# Side chains at the interface between a minibinder and acyl carrier protein

The starting design was a helical minibinder of 82 residues, directed against an acyl carrier protein from Lactobacillaceae. It could not be placed on the target with confidence, so its contacts were unknown. All structures and binding effects described here were predicted by computation, and none was measured in a laboratory.

Target sequence: MTNEEIFNKVQAILMDQFDLESNEVQLTTNFENDMEVDSLDLFEVLNKVEEEFDIELEVAEDIASVQDLVNKIQEQLSAK

Starting binder sequence: SSEKINRVIDLLAFLMKKEGVKEITEETLREMADIVLKDPSKAEVKIEYFDRVVSGLPNPNHRRKLLMLFIHFMDIPKKEAQ

Predicted complex (target, then binder):
């Protein structure tokens, strides 16, 4: 799965979860600073990502930006 | 508040069902929240109980995720009581 394909799926999840437009979710978007996402919101997103990609993500690992999340997903997909 | 607690309960119930945790129902979760709202000191006892309930799960990451989510859950009524 390409990095672009991963980002597109993550973007769709975030747009749906937080009722956002596509231009509001970029690789550089920060969960806490740009989206005011708290730890519960992030936990919900991580759960949805795990289901979408059939992977396991560690809770509260250094995921601050959308790019961080995409990188973690890519790591876990590569380890399968 | 009400909306946040419902979100957390829904997620807990979903994850507990996925893991096969049957000891705690959605109704029990709501009762626990009411108890802690009236007496915040009871949050720790509930957390200890939940920790024991999930201790038998084979995946340590799943155990940790459930426990962390339950701690979040208890924190909501605890903060409302203060």
């Amino acid at each position: 799965m390409t990095n672009e394909e991963i980002f597109n799926k993550v973007q769709a999840i975030l747009m749906d979860q937080f009722d956002l437009e596509s231009n509001e979710v970029q690789l550089t978007t920060n969960f806490e600073n740009d989206m005011e996402v708290d730890s519960l919101d992030l936990f919900e997103v991580l759960n949805k990502v795990e289901e979408e990609f059939d992977i396991e993500l560690e809770v509260a690992e250094d995921i601050a930006s959308v790019q961080d999340l995409v990188n973690k997903i890519q790591e876990q997909l590569s380890a399968k | 508040s009400s909306e946040k607690i419902n979100r957390v309960i829904d997620l807990l119930a979903f994850l507990m069902k996925k893991e096969g945790v049957k000891e705690i129902t959605e109704e029990t979760l709501r009762e626990m929240a009411d108890i802690v709202l009236k007496d915040p000191s009871k949050a720790e006892v509930k957390i200890e109980y939940f920790d024991r309930v999930v201790s038998g799960l084979p995946n340590p990451n799943h155990r940790r995720k459930l426990l962390m989510l339950f701690i979040h859950f208890m924190d909501i009524p605890k903060k409302e009581a203060q």

Each mutant was made from, and compared with, the best design so far, called the reference. All substitutions were in the binder.

## The surface of helix 1

L11Y replaced a helix 1 leucine, whose partners were unknown, with a larger aromatic residue. Predicted binding was worse than that of the reference. The mutant had no reliable placement either, so a poor fit for the ring was only a possible explanation.

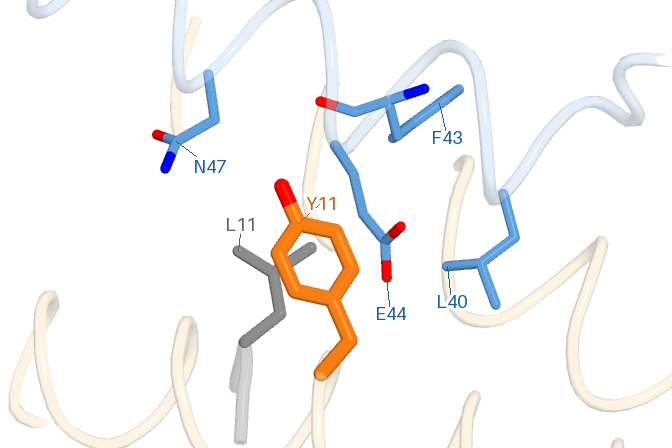
L11Y with target L40, F43, E44 and N47; in the close-ups, the old side chain is gray, the new one orange and the target's residues blue. In every panel, a dashed line is a polar contact in that particular model; a bond that most other predictions lack is treated as absent in the text.

F14Q exchanged a phenylalanine on the same helix for a polar amide. Modelled binding was essentially unaffected, and the substitution was not kept. Q14 formed a hydrogen bond to target N47, but such a bond may gain little when it merely replaces bonds to water.

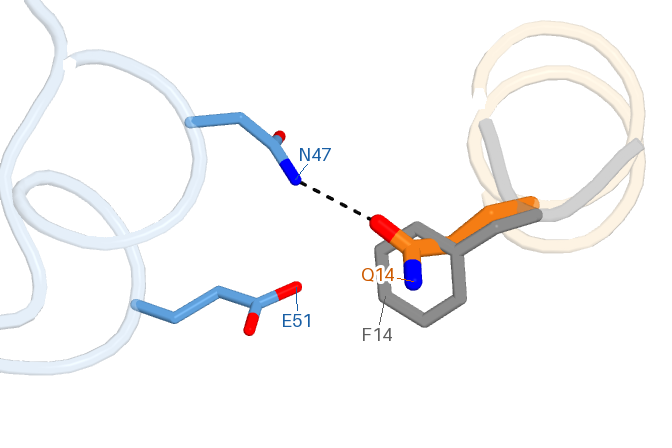
F14Q with target N47 and E51.

K4M removed a positive charge from helix 1 while retaining a long, flexible side chain. The computed effect on binding was a reduction. No contacts could be assigned, although losing a lysine plausibly lessened attraction to this acidic target.

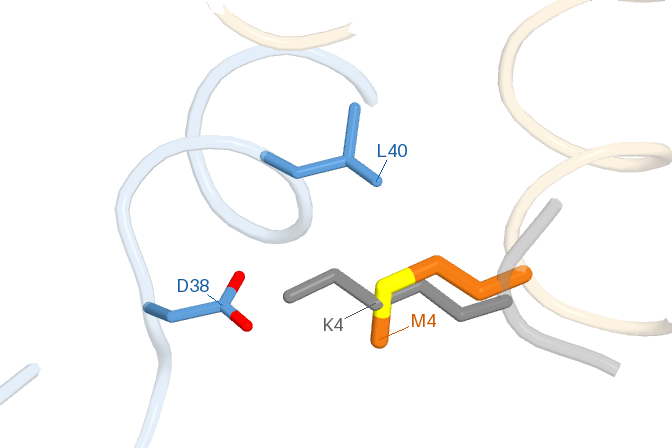
K4M with target D38 and L40.

## The faces of helices 1 and 4

R7H+L69N shortened a basic side chain in helix 1 and made a helix 4 leucine polar. Neither original residue had a defined partner. In the prediction, the pair seemed to hurt binding. The binder's position remained uncertain, and lost charge, lost hydrophobic surface or both could have been responsible.

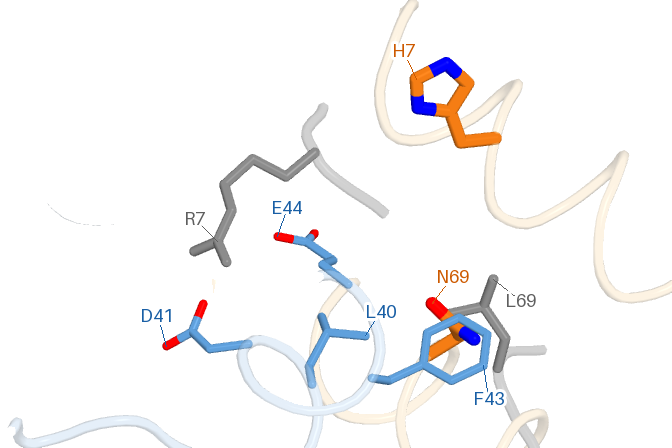
R7H+L69N with target L40, D41, F43 and E44.

Binding was next evaluated for R7Y alone, which was predicted to weaken it. There were no dependable contacts to inspect, but the result suggested that tyrosine could not stand in for the charge or reach of arginine.

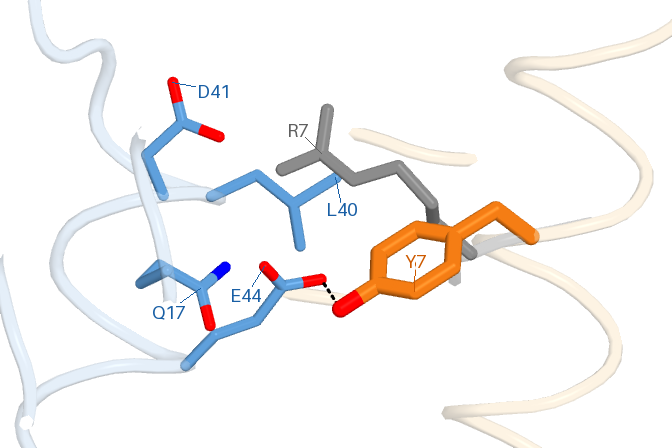
R7Y with target Q17, L40, D41 and E44.

K18H+H72W replaced a helix 1 lysine with histidine and a helix 4 histidine with bulky tryptophan. Computed binding fell below that of the reference. Reduced charge and added bulk were both possible causes, and the uncertain structure could not distinguish them.

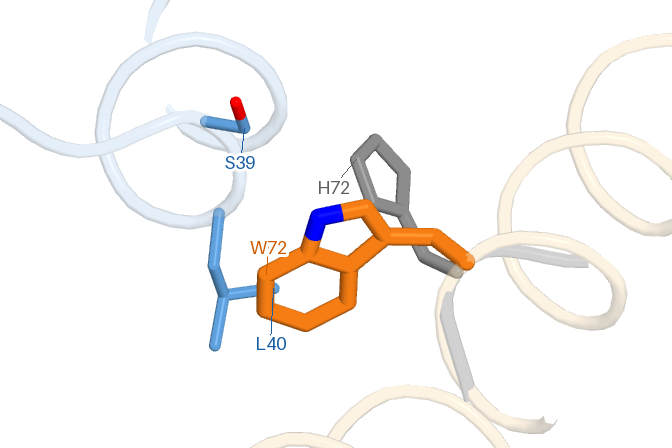
H72W with target S39 and L40, the old binder superimposed on the new pose.

R7K+K18V kept a positive charge at position 7 and removed one at position 18. Predicted binding was diminished, again without a trustworthy placement. Lysine may have been an imperfect replacement for arginine, but the loss of K18 could equally have mattered.

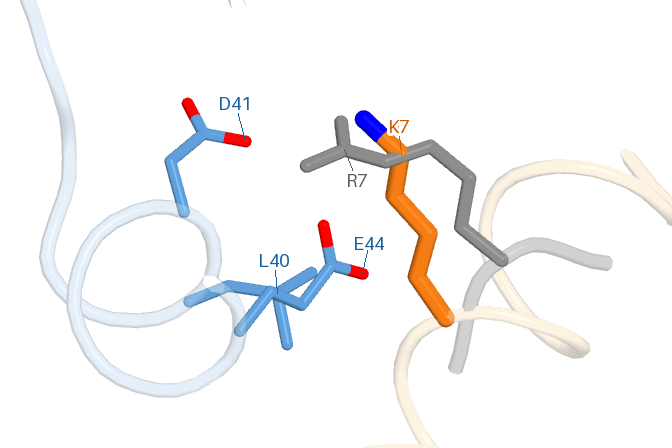
R7K with target L40, D41 and E44.

L11E+L69V made a helix 1 leucine acidic and shortened one in helix 4. Judged against the reference, the modelled effect was a loss of binding strength. Contacts remained unresolved. Both substitutions removed hydrophobic surface, and the glutamate might also have been repelled by the target.

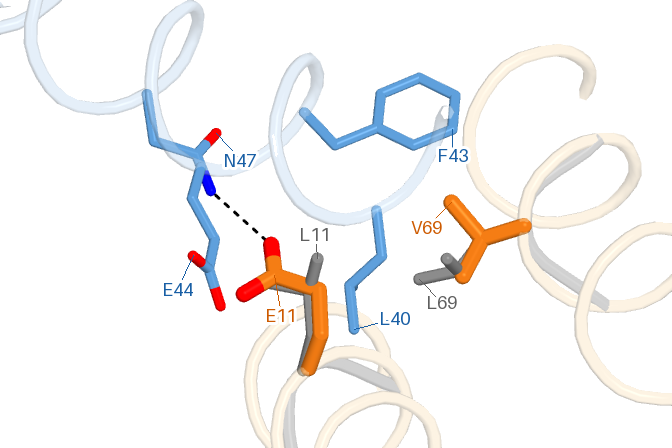
L11E+L69V with target L40, F43, E44 and N47, the old binder superimposed on the new pose.

I71E put an acidic residue in place of a helix 4 isoleucine. It seemed not to matter for predicted binding and was not retained. Although the binder's orientation was still unclear, tolerance of so different a side chain suggested that position 71 lay away from the target.

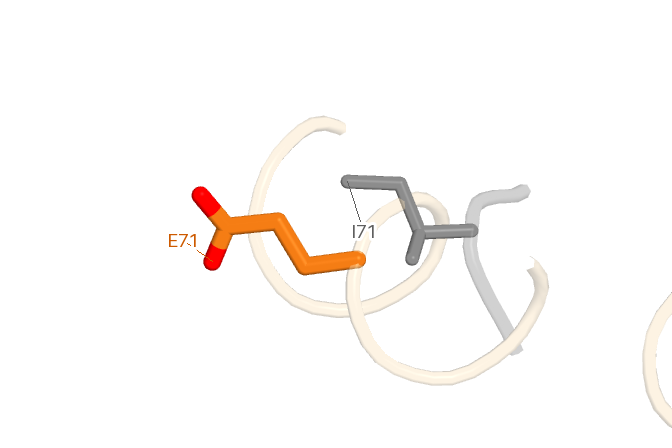
I71E, with no target residue near enough to be drawn.

L15N replaced another helix 1 leucine with a polar residue of similar size. On evaluation, it hurt computed binding. No reliable contacts explained this, though asparagine is a poor helix former and may have unsettled the binder itself.

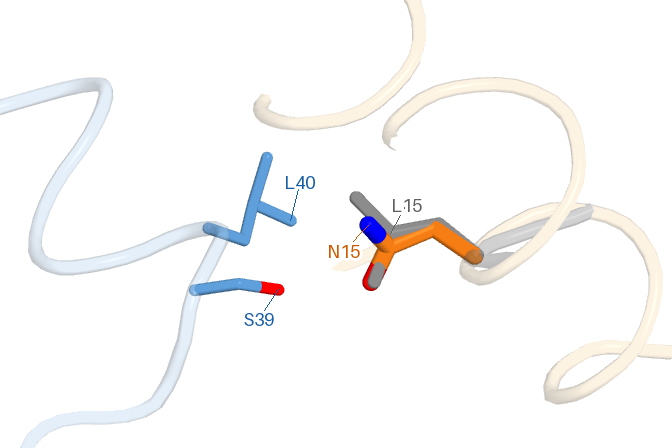
L15N with target S39 and L40, the old binder superimposed on the new pose.

R7Y+K65R combined the tyrosine at position 7 with a conservative change in helix 4. Binding was predicted to be poorer than that of the reference, and the placement stayed doubtful. Since R7Y had been unfavorable alone, the result said little about K65R.

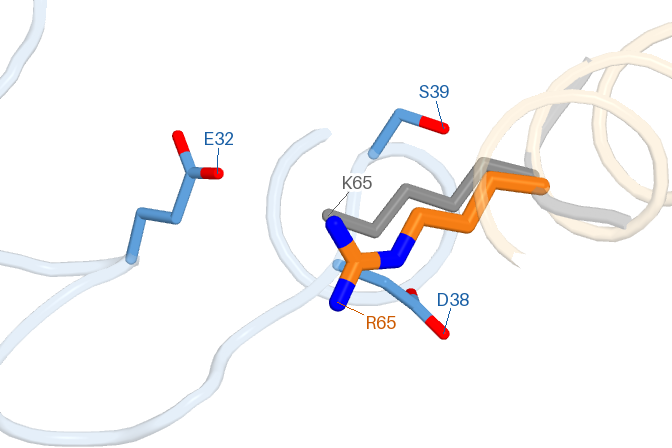
K65R with target E32, D38 and S39, the old binder superimposed on the new pose.

V8A+H72V trimmed a helix 1 valine to alanine and replaced the helix 4 histidine with a smaller, nonpolar valine. Neither old residue had known contacts. Predicted binding was greatly enhanced, and this mutant became the reference.

The binder now had a defined position, with A8 resting against target L40 and V72 against target S39 and L40. Small nonpolar side chains probably allowed both helices to close around that leucine, whereas larger ones may have obstructed the approach. This reading agreed with the earlier mutant containing H72W. Neither V8A nor H72V was tested alone, so the gain belonged to the pair.

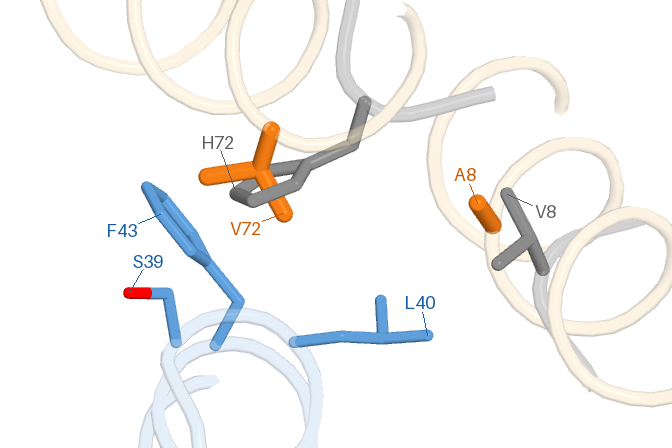
V8A+H72V with target S39, L40 and F43.

## Helix 3 and the beginning of helix 4

With A8 and V72 carried forward, E48P replaced a helix 3 glutamate that made no lasting contact with the target. The effect on modelled binding was neutral, and the reference was unchanged. P48 also lacked a consistent partner. Proline often disturbs a helix, but any distortion here apparently mattered little at the interface.

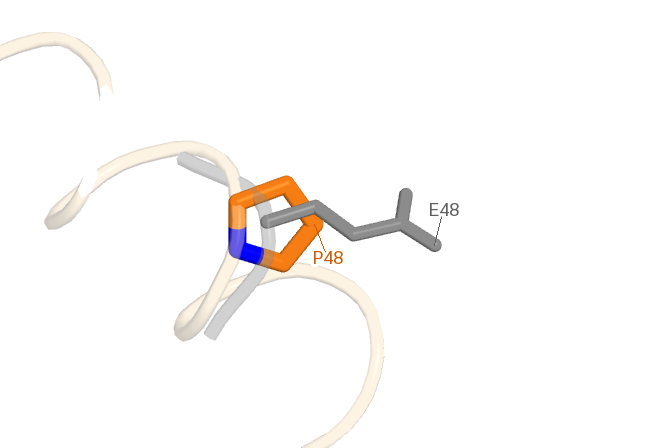
E48P, with no target residue near enough to be drawn.

H62R changed a helix 4 histidine that lay against target E56 and formed a hydrogen bond with it. The substitution helped predicted binding and was carried into the new reference.

R62 still lay against E56, in a target loop, but a salt bridge replaced the hydrogen bond. Binder N59 and N61 also gained hydrogen bonds to E56. Arginine is positively charged at neutral pH, whereas histidine is mostly uncharged, so it probably suited the glutamate better and may have held it within reach of the asparagines.

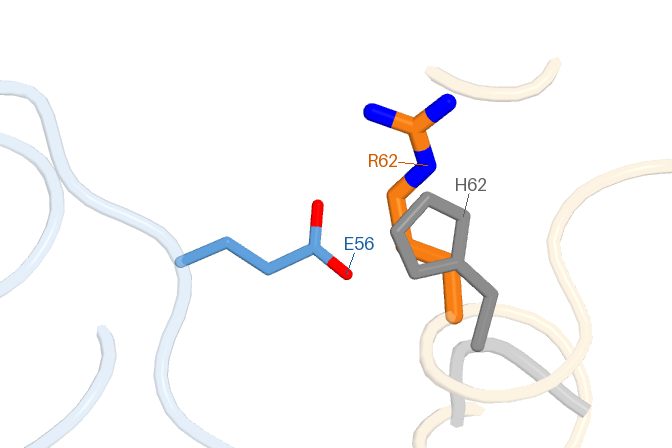
H62R with target E56.

N61F replaced the helix 4 asparagine that hydrogen-bonded to target E56 and the backbone of target L57 while touching target E58. Binding was computed for this mutant and came out weaker. F61 still touched E58, but the hydrogen bonds at position 61 disappeared, as did that between binder N59 and E56. A phenyl ring has no polar group to offer the loop, and its packing apparently did not compensate.

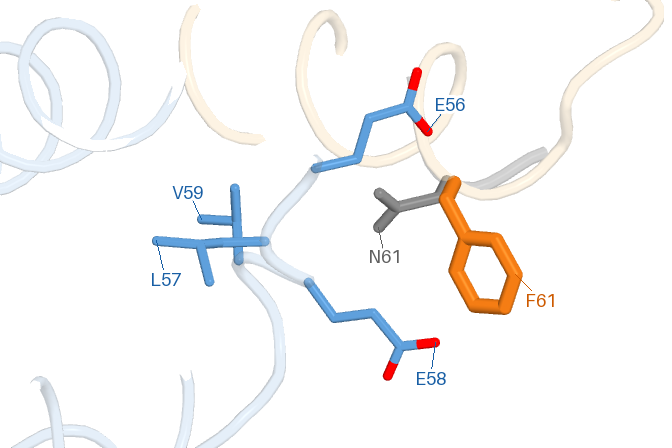
N61F with target E56, L57, E58 and V59.

N61Y+K65V changed the same asparagine together with a lysine that formed a salt bridge with target E50 and leaned on target V59. Predicted binding was worse than that of the reference.

Y61 and V65 kept the contacts with E58 and V59, respectively, but lost the polar interactions. Binder R62 switched its salt bridge from target E56 to E50, and binder N59 lost its bond to E56. Farther away, binder K4 came against target L40, while binder V72 lost a contact it had in the reference with target F43. The interface seemed to have shifted as the polar network came apart. The N61F result made the aromatic residue a plausible cause, but the share due to K65V was not isolated.

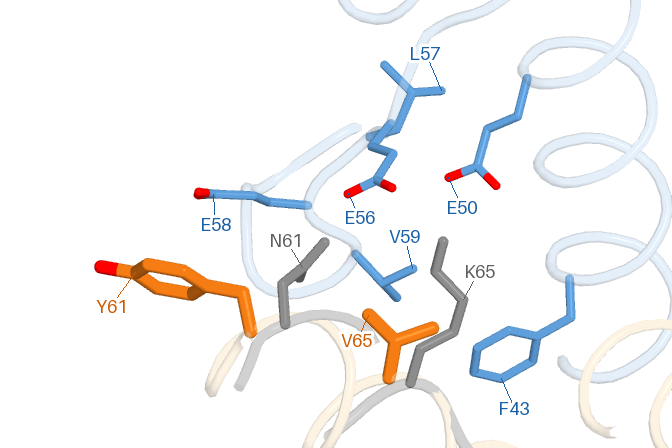
N61Y+K65V with target F43, E50, E56, L57, E58 and V59.

## The interface as a whole

The best design in the series was V8A+H62R+H72V. Its predicted binding was far better than that of the start, and its interface was modelled with confidence.

Final binder sequence: SSEKINRAIDLLAFLMKKEGVKEITEETLREMADIVLKDPSKAEVKIEYFDRVVSGLPNPNRRRKLLMLFIVFMDIPKKEAQ

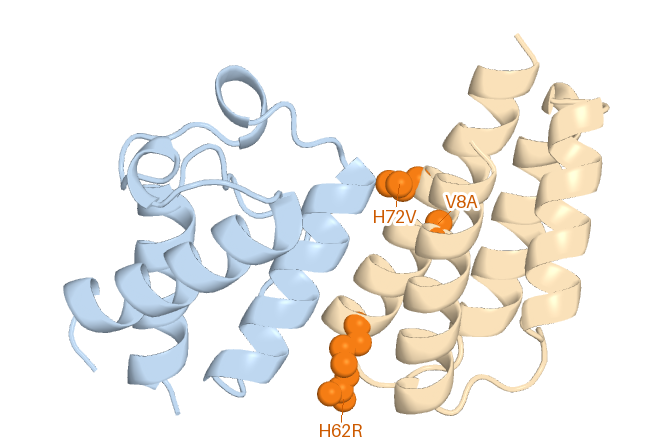
The whole final complex, with the target pale blue, the binder pale orange and the side chains that differ from the start as orange spheres.

The predictions favored a closely fitted nonpolar patch over the target helix bearing L40 and F43. Binder A8 met target L40, and binder V72 met S39, L40 and F43, with small side chains preferred at these positions as a pair. Binder L69 covered F43, while binder L11 lay along F43, E44 and N47. Every mutant that altered either leucine fared worse, although only position 11 was changed alone.

Around this patch, the predictions favored positive side chains opposite the target's acids. Binder K4 paired with target D38, R7 with D41 and E44, R62 with E56, and K65 with E50. These pairings offered a likely explanation for the results of K4M and R7Y. At the target loop, compact hydrogen-bonding residues completed the interface, with binder N59 and N61 engaging E56 and N61 also reaching the L57 backbone.

By the same predictions, a binder for this target should keep its leucines at 11, 15 and 69 and its basic residues at 4, 7, 62 and 65. It should avoid aromatic rings at 7, 11 and 61, and probably also bulk at 8 and 72, where the two helices approached target L40.